User: The site on this target sets a mixed chemical problem. Greasy and aromatic side chains lie among charged residues and a cluster of asparagines, so a binder has to cover the first without leaving the others unpaired. The target is an SH3 domain-containing protein from Streptomyces, and the binder is a small helical protein of 76 residues.
Target sequence: MRKRTAVLSAFGAAVVALSVPTSAQAATWTPTKATQHAEIRECYRASCASTGVIFPEMPVWWSHYAYNSVGNKWYYVKNDNGNTGWVYCKNLTAGC
Starting binder: GDEDTDKLGKKVLKKLYKMFEKGIVEEFEADGIDVEKNKPLIKKRLAKMKQSKEFQKYLKYRMKKEMEKEKKKAKK

Expert: That binder is the first template. Helix 1 carries much of the contact, with Phe20, Glu27 and Asp31 among its contact residues, and helices 2 and 3 add more. Nothing here has been tested at the bench: the structures and the effects on binding are all a model's predictions.

User: Step 1 is F20K/I33L, in helix 1 and the loop after it. How would you characterise the predicted binding outcome?

Expert: Impaired binding, by a plain margin in the prediction, so the template stays as it is. The binder's Phe20 packs on the target's His37, Ala38 and Val53. Lys20 keeps the first two and hydrogen-bonds to Ala38's backbone, but loses Val53. Ile33 packs on the target's Ser47, while Leu33 only grazes Ala46 and Ser47. The binder's Tyr58 also loses its hydrogen bond to His37. A charged lysine probably serves greasy Val53 less well than phenylalanine, though the two swaps aren't separated.

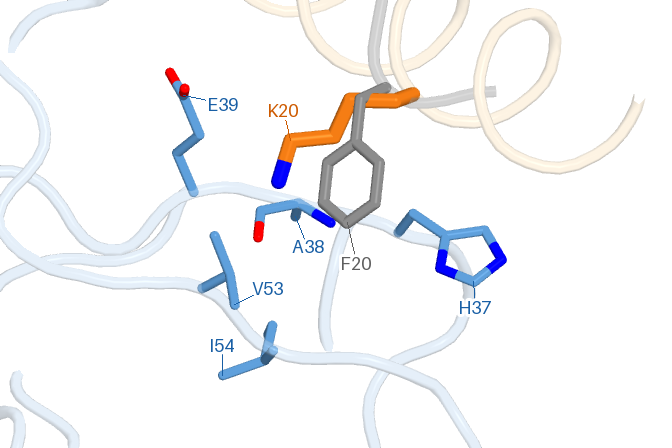
Close-up of F20K, with the old side chain gray, the new one orange and the target's His37, Ala38, Glu39, Val53 and Ile54 blue. In every panel, a dashed line is a polar contact in that particular model; the text counts only contacts that most of the models share.

User: Step 2 is L16M/I24M, both in helix 1. We're deciding which designs to keep, so should this variant bind worse than the template?

Expert: No, about the same as the template, by the prediction, and the swaps aren't carried forward. Leu16 makes only light contact with the target's His37, and so does Met16. Ile24 brushes Glu39 and Arg41, whereas Met24 packs on Glu39. Each swap trades one greasy side chain for another of similar size, which may be why so little changes.

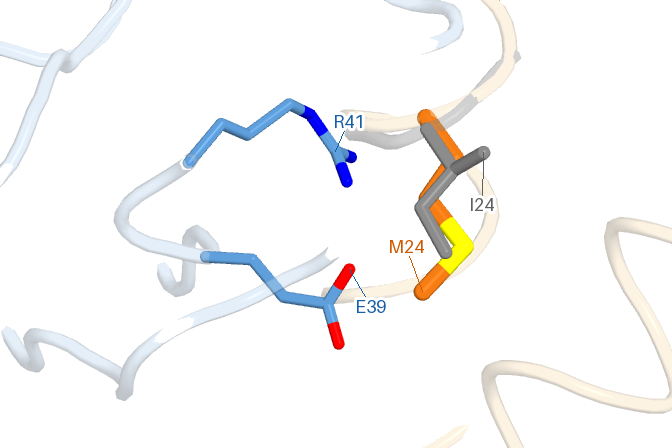
Close-up of I24M with the target's Glu39 and Arg41.

User: Step 3 is F20Q/A30F, again in helix 1. Is it a predicted help, a hindrance, or neither?

Expert: A hindrance, and a large one in the prediction, so the template stands. Gln20 packs on the target's His37 and hydrogen-bonds to it, but gives up Ala38 and Val53. At position 30, the backbone hydrogen bond to Asn72 and the packing on Tyr88 survive, and Phe30 adds Lys90. Elsewhere, the binder's Met49 gains His37 as Met19 loses it, Glu27 leaves Ala46, and Tyr58 loses its hydrogen bond to His37. Polar glutamine is likely a poor stand-in for phenylalanine beside Val53, but Phe30's share is unknown.

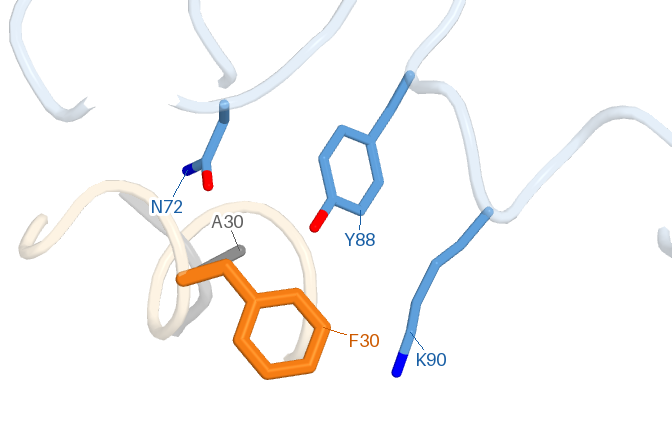
Close-up of A30F with the target's Asn72, Tyr88 and Lys90.

User: Step 4 is E27D/F55L, in helix 1 and helix 3. Briefly, what does it do to predicted binding?

Expert: It impairs it, with a large predicted loss, and neither swap is kept. The binder's Glu27 forms a salt bridge with the target's Arg41, packs on Ala46, Trp74 and Tyr88, and hydrogen-bonds to Asn91. The binder's Phe55 has no steady contact with the target. With both swaps in place, the model finds no placement it trusts, so the new contacts can't be read. Aspartate keeps the charge but is shorter, and may not serve so many partners. That remains an inference, since F55L comes with it.

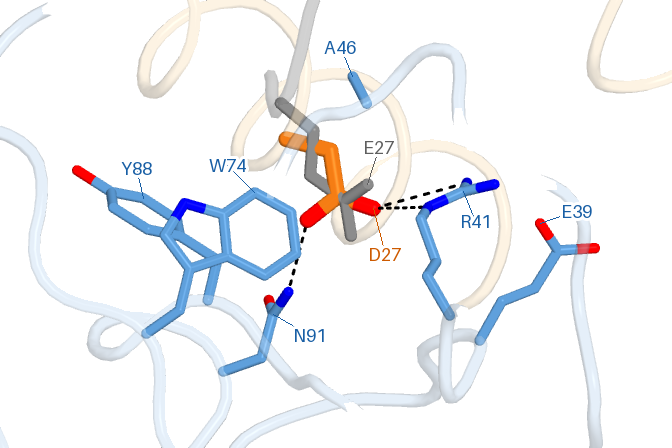
Close-up of E27D with the target's Glu39, Arg41, Ala46, Trp74, Tyr88 and Asn91.

User: Step 5 is F28V/D31Q, near the end of helix 1. Is this predicted to be a gain-of-affinity change?

Expert: No, predicted affinity falls, and by a large amount, so the template is unchanged. Phe28 packs on the target's Ala46. Asp31 hydrogen-bonds to Ala46's backbone and to Asn68 and Asn72, and packs on Ala46 and Val70. Again the modelled complex is too uncertain to show what replaces these contacts. Glutamine is longer than aspartate and lacks its charge, which may disturb that network, but the smaller valine could matter too.

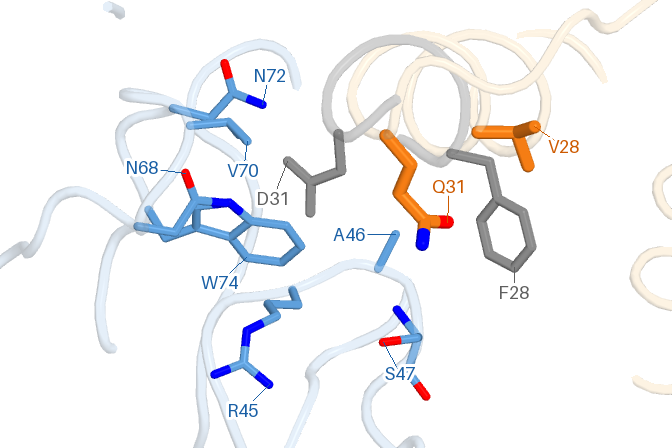
Close-up of D31Q and F28V with the target's Arg45, Ala46, Ser47, Asn68, Val70, Asn72 and Trp74.

User: Step 6 is K57N/Y58Q, side by side in helix 3. How would you characterise its predicted effect?

Expert: Impaired binding, with a large predicted drop, and the template holds. Lys57's hydrogen bond to the target's Asn81 disappears, and Asn57 has no steady contact. Tyr58 packs on His37, Phe55 and Glu57 and hydrogen-bonds to His37 and Glu57; Gln58 keeps only the packing on Phe55. The change spreads: the binder's Met19 moves onto Gln36 and Pro56, Lys22 onto Gln36, Glu26 loses its hydrogen bond to Gln36, and Phe20 loses Ala38 and Val53. That lost greasy contact at Phe20 is probably part of the cost.

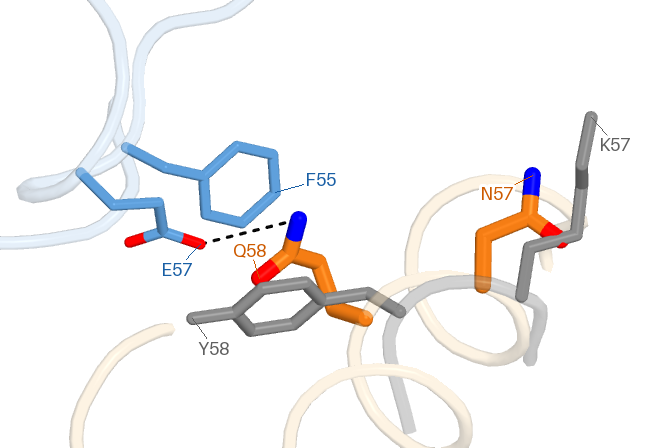
Close-up of Y58Q and K57N, the old binder laid onto the new pose, with the target's Phe55 and Glu57.

User: Step 7 is A30F/Y58E, in helices 1 and 3. If we're choosing designs to keep, should this one bind worse than the template?

Expert: Yes, plainly worse than the template, by the prediction, so neither swap is adopted. Phe30 again keeps the backbone hydrogen bond to the target's Asn72 and the packing on Tyr88, and adds Lys90. Glu58 retains Phe55 but loses Tyr58's contacts with His37 and Glu57, while the binder's Arg62 gains a hydrogen bond to His37. A negative side chain is probably unwelcome where the tyrosine met the target's own Glu57, though A30F may contribute.

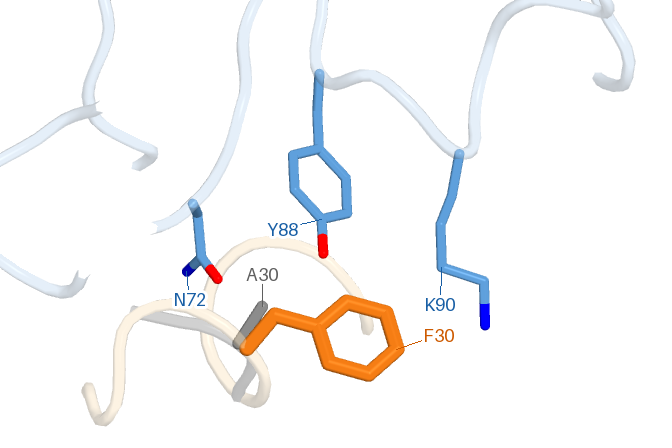
Close-up of A30F with the target's Asn72, Tyr88 and Lys90.

User: Step 8 is D31N/Y61L, in helices 1 and 3. Your verdict on the prediction: help, hindrance or neither?

Expert: A hindrance, again large as predicted, and the template stays put. Asp31 has the hydrogen bonds to Ala46's backbone, Asn68 and Asn72 described earlier, while Tyr61 packs on the target's Glu57. The model offers no dependable pose for the variant, so the new contacts are unknown. Asparagine is close to aspartate in size but uncharged, so the negative charge may matter here. Y61L keeps that from being a clean test.

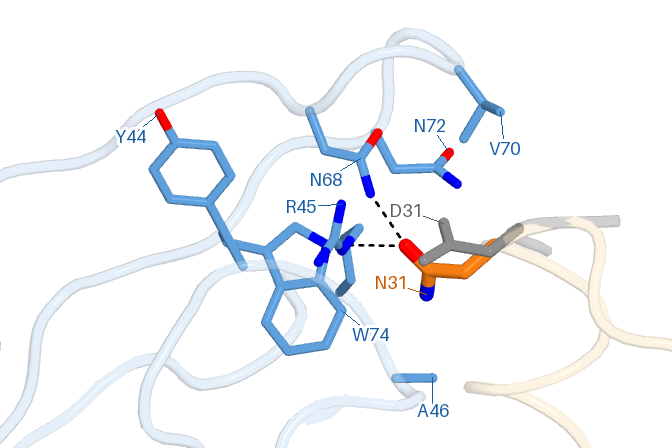
Close-up of D31N with the target's Tyr44, Arg45, Ala46, Asn68, Val70, Asn72 and Trp74.

User: Step 9 is M19S/E54L, in helices 1 and 3. Briefly, how does predicted binding respond?

Expert: It improves, by a plain predicted margin, and both swaps enter the template. Met19 packs on the target's His37; Ser19 does too, and adds a hydrogen bond. Glu54 packs on Val53, Met58 and Asn81 and hydrogen-bonds to Asn83. Leu54 gives up that bond but adds packing on Phe55. Nearby, the binder's Leu16 now packs on His37 and Phe20 on Phe55. Leucine plausibly suits the greasy Val53, Phe55 and Met58, but the gain can't be divided between the swaps.

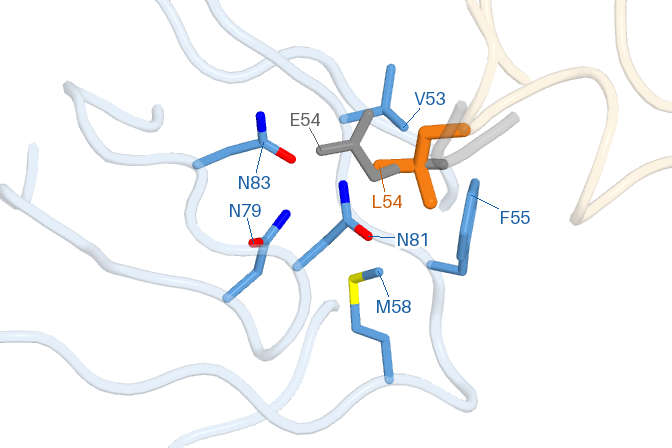
Close-up of E54L with the target's Val53, Phe55, Met58, Asn79, Asn81 and Asn83.

User: Step 10, on that new template, is F20H/M49A, in helices 1 and 2. Is it a predicted gain in affinity?

Expert: No, predicted affinity drops sharply, so the template keeps Phe20 and Met49. His20 packs on the target's His37 and Glu39 and hydrogen-bonds to Glu39, but loses Ala38, Val53 and Phe55. Met49 packs on Val53; Ala49 only skims Glu39. New contacts include a hydrogen bond from Ser19 to His37's backbone, but Glu26 and Glu27 lose theirs to Gln36 and Asn91. The likely reason is that both swaps strip greasy cover from Val53.

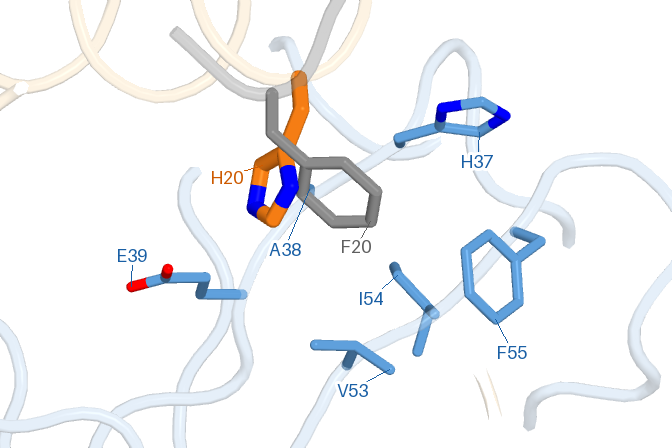
Close-up of F20H with the target's His37, Ala38, Glu39, Val53, Ile54 and Phe55.

User: Step 11 is R45Q/L54D, in helices 2 and 3. How would you characterise the predicted outcome?

Expert: Improved binding, plainly so in the prediction, and both swaps are carried forward. Arg45 hydrogen-bonds to the backbone of the target's Ala46, Ser47 and Cys48, but sits near the like-charged Arg41. Gln45 keeps those bonds and gains one to Arg41. Asp54 gives up Leu54's packing on Phe55 and Met58, yet hydrogen-bonds to Val53's backbone and to Asn79, Asn81 and Asn83. Losing a positive charge near Arg41 and pairing with the asparagines both look favorable, though neither is isolated.

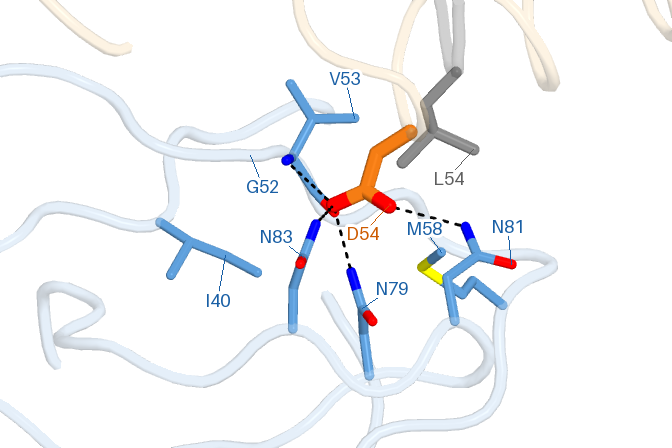
Close-up of L54D with the target's Ile40, Gly52, Val53, Met58, Asn79, Asn81 and Asn83.

User: Step 12 is I24W/D31L, both in helix 1. Deciding what to keep, should it bind worse than the template?

Expert: Yes, far worse than the template, the model predicts, so neither swap stays. Trp24 keeps the packing on the target's Glu39 and adds a hydrogen bond to it. Leu31 packs on Asn72, Trp74 and Tyr88, but loses Asp31's hydrogen bonds to Ala46's backbone, Asn68 and Asn72. A greasy leucine can't replace those bonds, which probably costs more than its new packing returns; the tryptophan's effect isn't separated.

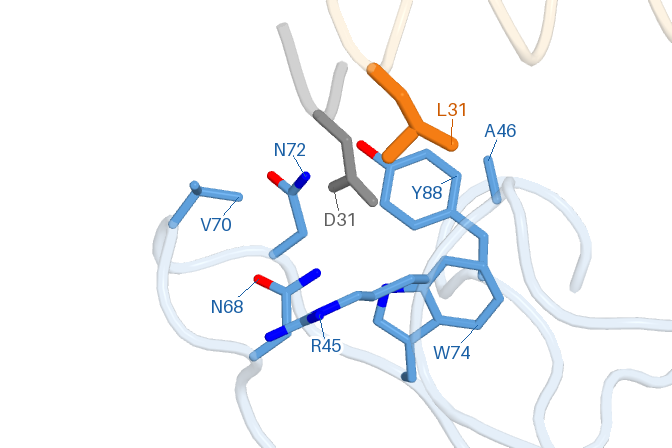
Close-up of D31L with the target's Arg45, Ala46, Asn68, Val70, Asn72, Trp74 and Tyr88.

User: Step 13 is I33S/Y58V, in the loop and helix 3. Predicted help, hindrance or neither?

Expert: Neither, really: predicted binding is about level, and the template is left alone. Here Ile33 only grazes the target's Ala46 and Ser47, and Ser33 has no steady contact. Val58 keeps the packing on Phe55 but loses Tyr58's packing on His37 and its hydrogen bond there. Lys57 also loses its bond to Asn81. New packing by the binder's Leu16, Glu27 and Phe28 may compensate, but the contacts don't settle it.

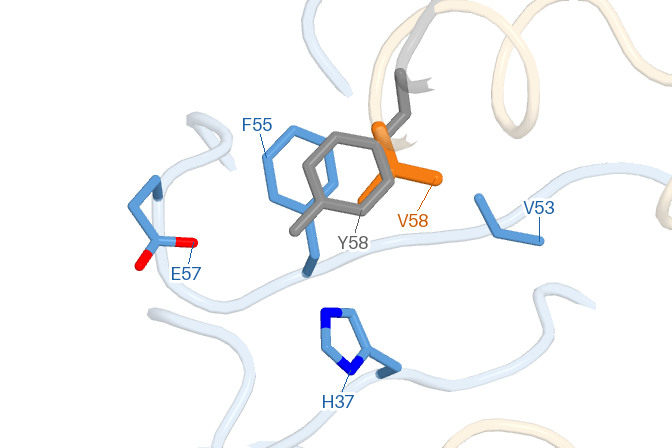
Close-up of Y58V with the target's His37, Val53, Phe55 and Glu57.

User: Step 14 is F20Y/Q45A, in helices 1 and 2. Briefly, what happens to predicted binding?

Expert: It is impaired, heavily in the prediction, and the template stands. Tyr20 packs on the target's His37, Ala38 and Glu39 and hydrogen-bonds to Glu39, but loses Val53. Ala45 merely touches Glu39, so Gln45's bonds to Arg41 and to the backbone of Ala46, Ser47 and Cys48 all go. Alanine has no polar side-chain group to make them, a likely part of the loss alongside the change at 20.

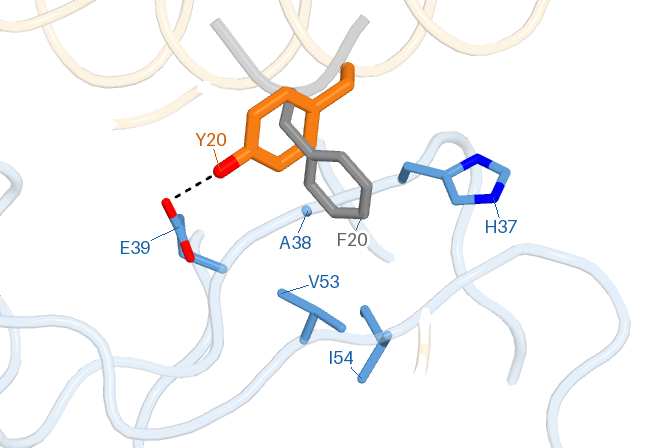
Close-up of F20Y with the target's His37, Ala38, Glu39, Val53 and Ile54.

User: Step 15 is I24Q/D54V, in helices 1 and 3. Is this a predicted affinity gain?

Expert: No, it sharply reduces predicted affinity, so Ile24 and Asp54 remain in the template. Gln24 swaps packing on the target's Glu39 for a hydrogen bond to Arg41. Val54 packs on Val53, Phe55, Met58 and Asn81, but loses every hydrogen bond Asp54 makes. Gln45 also loses its bonds to Arg41 and Ala46's backbone. Valine's inability to pair with the asparagines is a probable cause, not an isolated one.

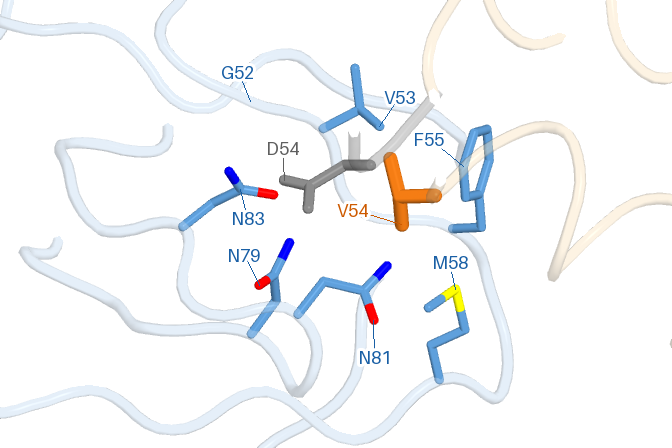
Close-up of D54V with the target's Gly52, Val53, Phe55, Met58, Asn79, Asn81 and Asn83.

User: Step 16 is I24K/M49L, in helices 1 and 2. How would you characterise its predicted binding?

Expert: Impaired, by a plain predicted margin, and the template is unchanged. Lys24 still packs on the target's Glu39 and forms a salt bridge with it, but lies near the like-charged Arg41. Leu49 keeps Glu39 and loses Met49's packing on Val53. Gln45 drops its bond to Ala46's backbone. Repulsion from Arg41 may offset the salt bridge, with the loss at Val53 a second candidate.

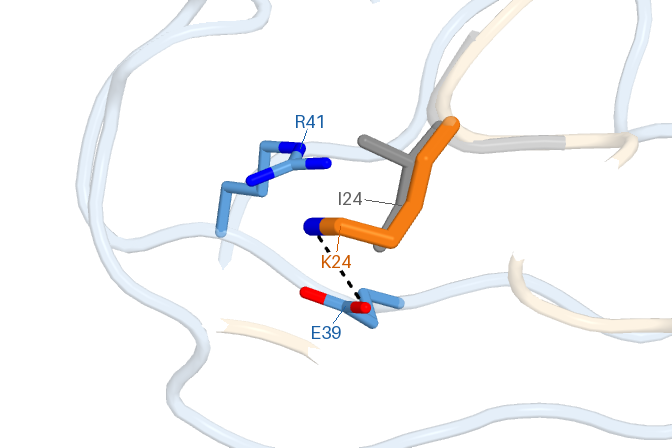
Close-up of I24K with the target's Glu39 and Arg41.

User: Which design stands at the end, then?

Expert: The template from step 11, which is the start plus M19S/R45Q/E54D. It is predicted to bind far better than the starting design.
Final binder: GDEDTDKLGKKVLKKLYKSFEKGIVEEFEADGIDVEKNKPLIKKQLAKMKQSKDFQKYLKYRMKKEMEKEKKKAKK

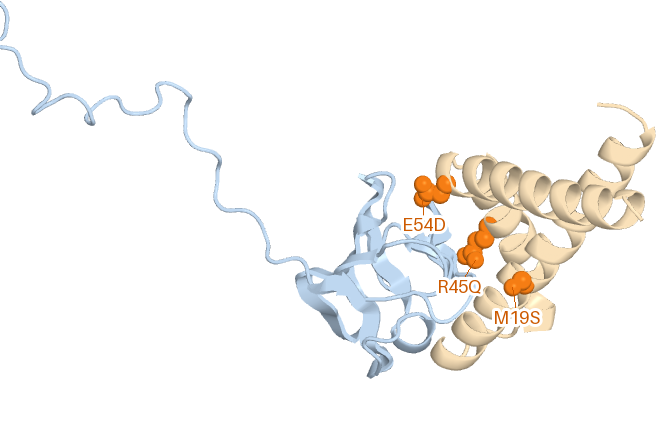
The whole final complex, with the target pale blue, the binder pale orange and the side chains that differ from the start as orange spheres.

User: What does this target want from a binder?

Expert: The predictions favor phenylalanine at 20: lysine, glutamine, histidine and tyrosine all lose the target's Val53, and every design carrying one is ranked lower. Met49 helps cover the same residue, and its alanine and leucine variants also fall.

They favor a negative side chain at 27, facing Arg41, and glutamate over the shorter aspartate. At 31 they favor aspartate, which serves Ala46's backbone, Asn68 and Asn72; glutamine, asparagine and leucine all come with large predicted losses. At 45, a neutral side chain that can hydrogen-bond looks best, since arginine crowds Arg41 and alanine bonds to nothing. At 54, aspartate suits the asparagines; leucine serves as a stepping stone, while valine fares badly. A small polar serine at 19 suits His37.

Position 24 accepts isoleucine or methionine, while polar, charged or bulky aromatic replacements arrive in weaker designs. Position 58 is less clear: valine is tolerated in the later template, but glutamine and glutamate accompany losses in the first.

What to avoid, then, is uncovering Val53, adding positive charge near Arg41, or replacing Asp31 or Asp54 with a greasy side chain. Every step changes two residues at once, so these remain patterns across pairs, not proven single effects.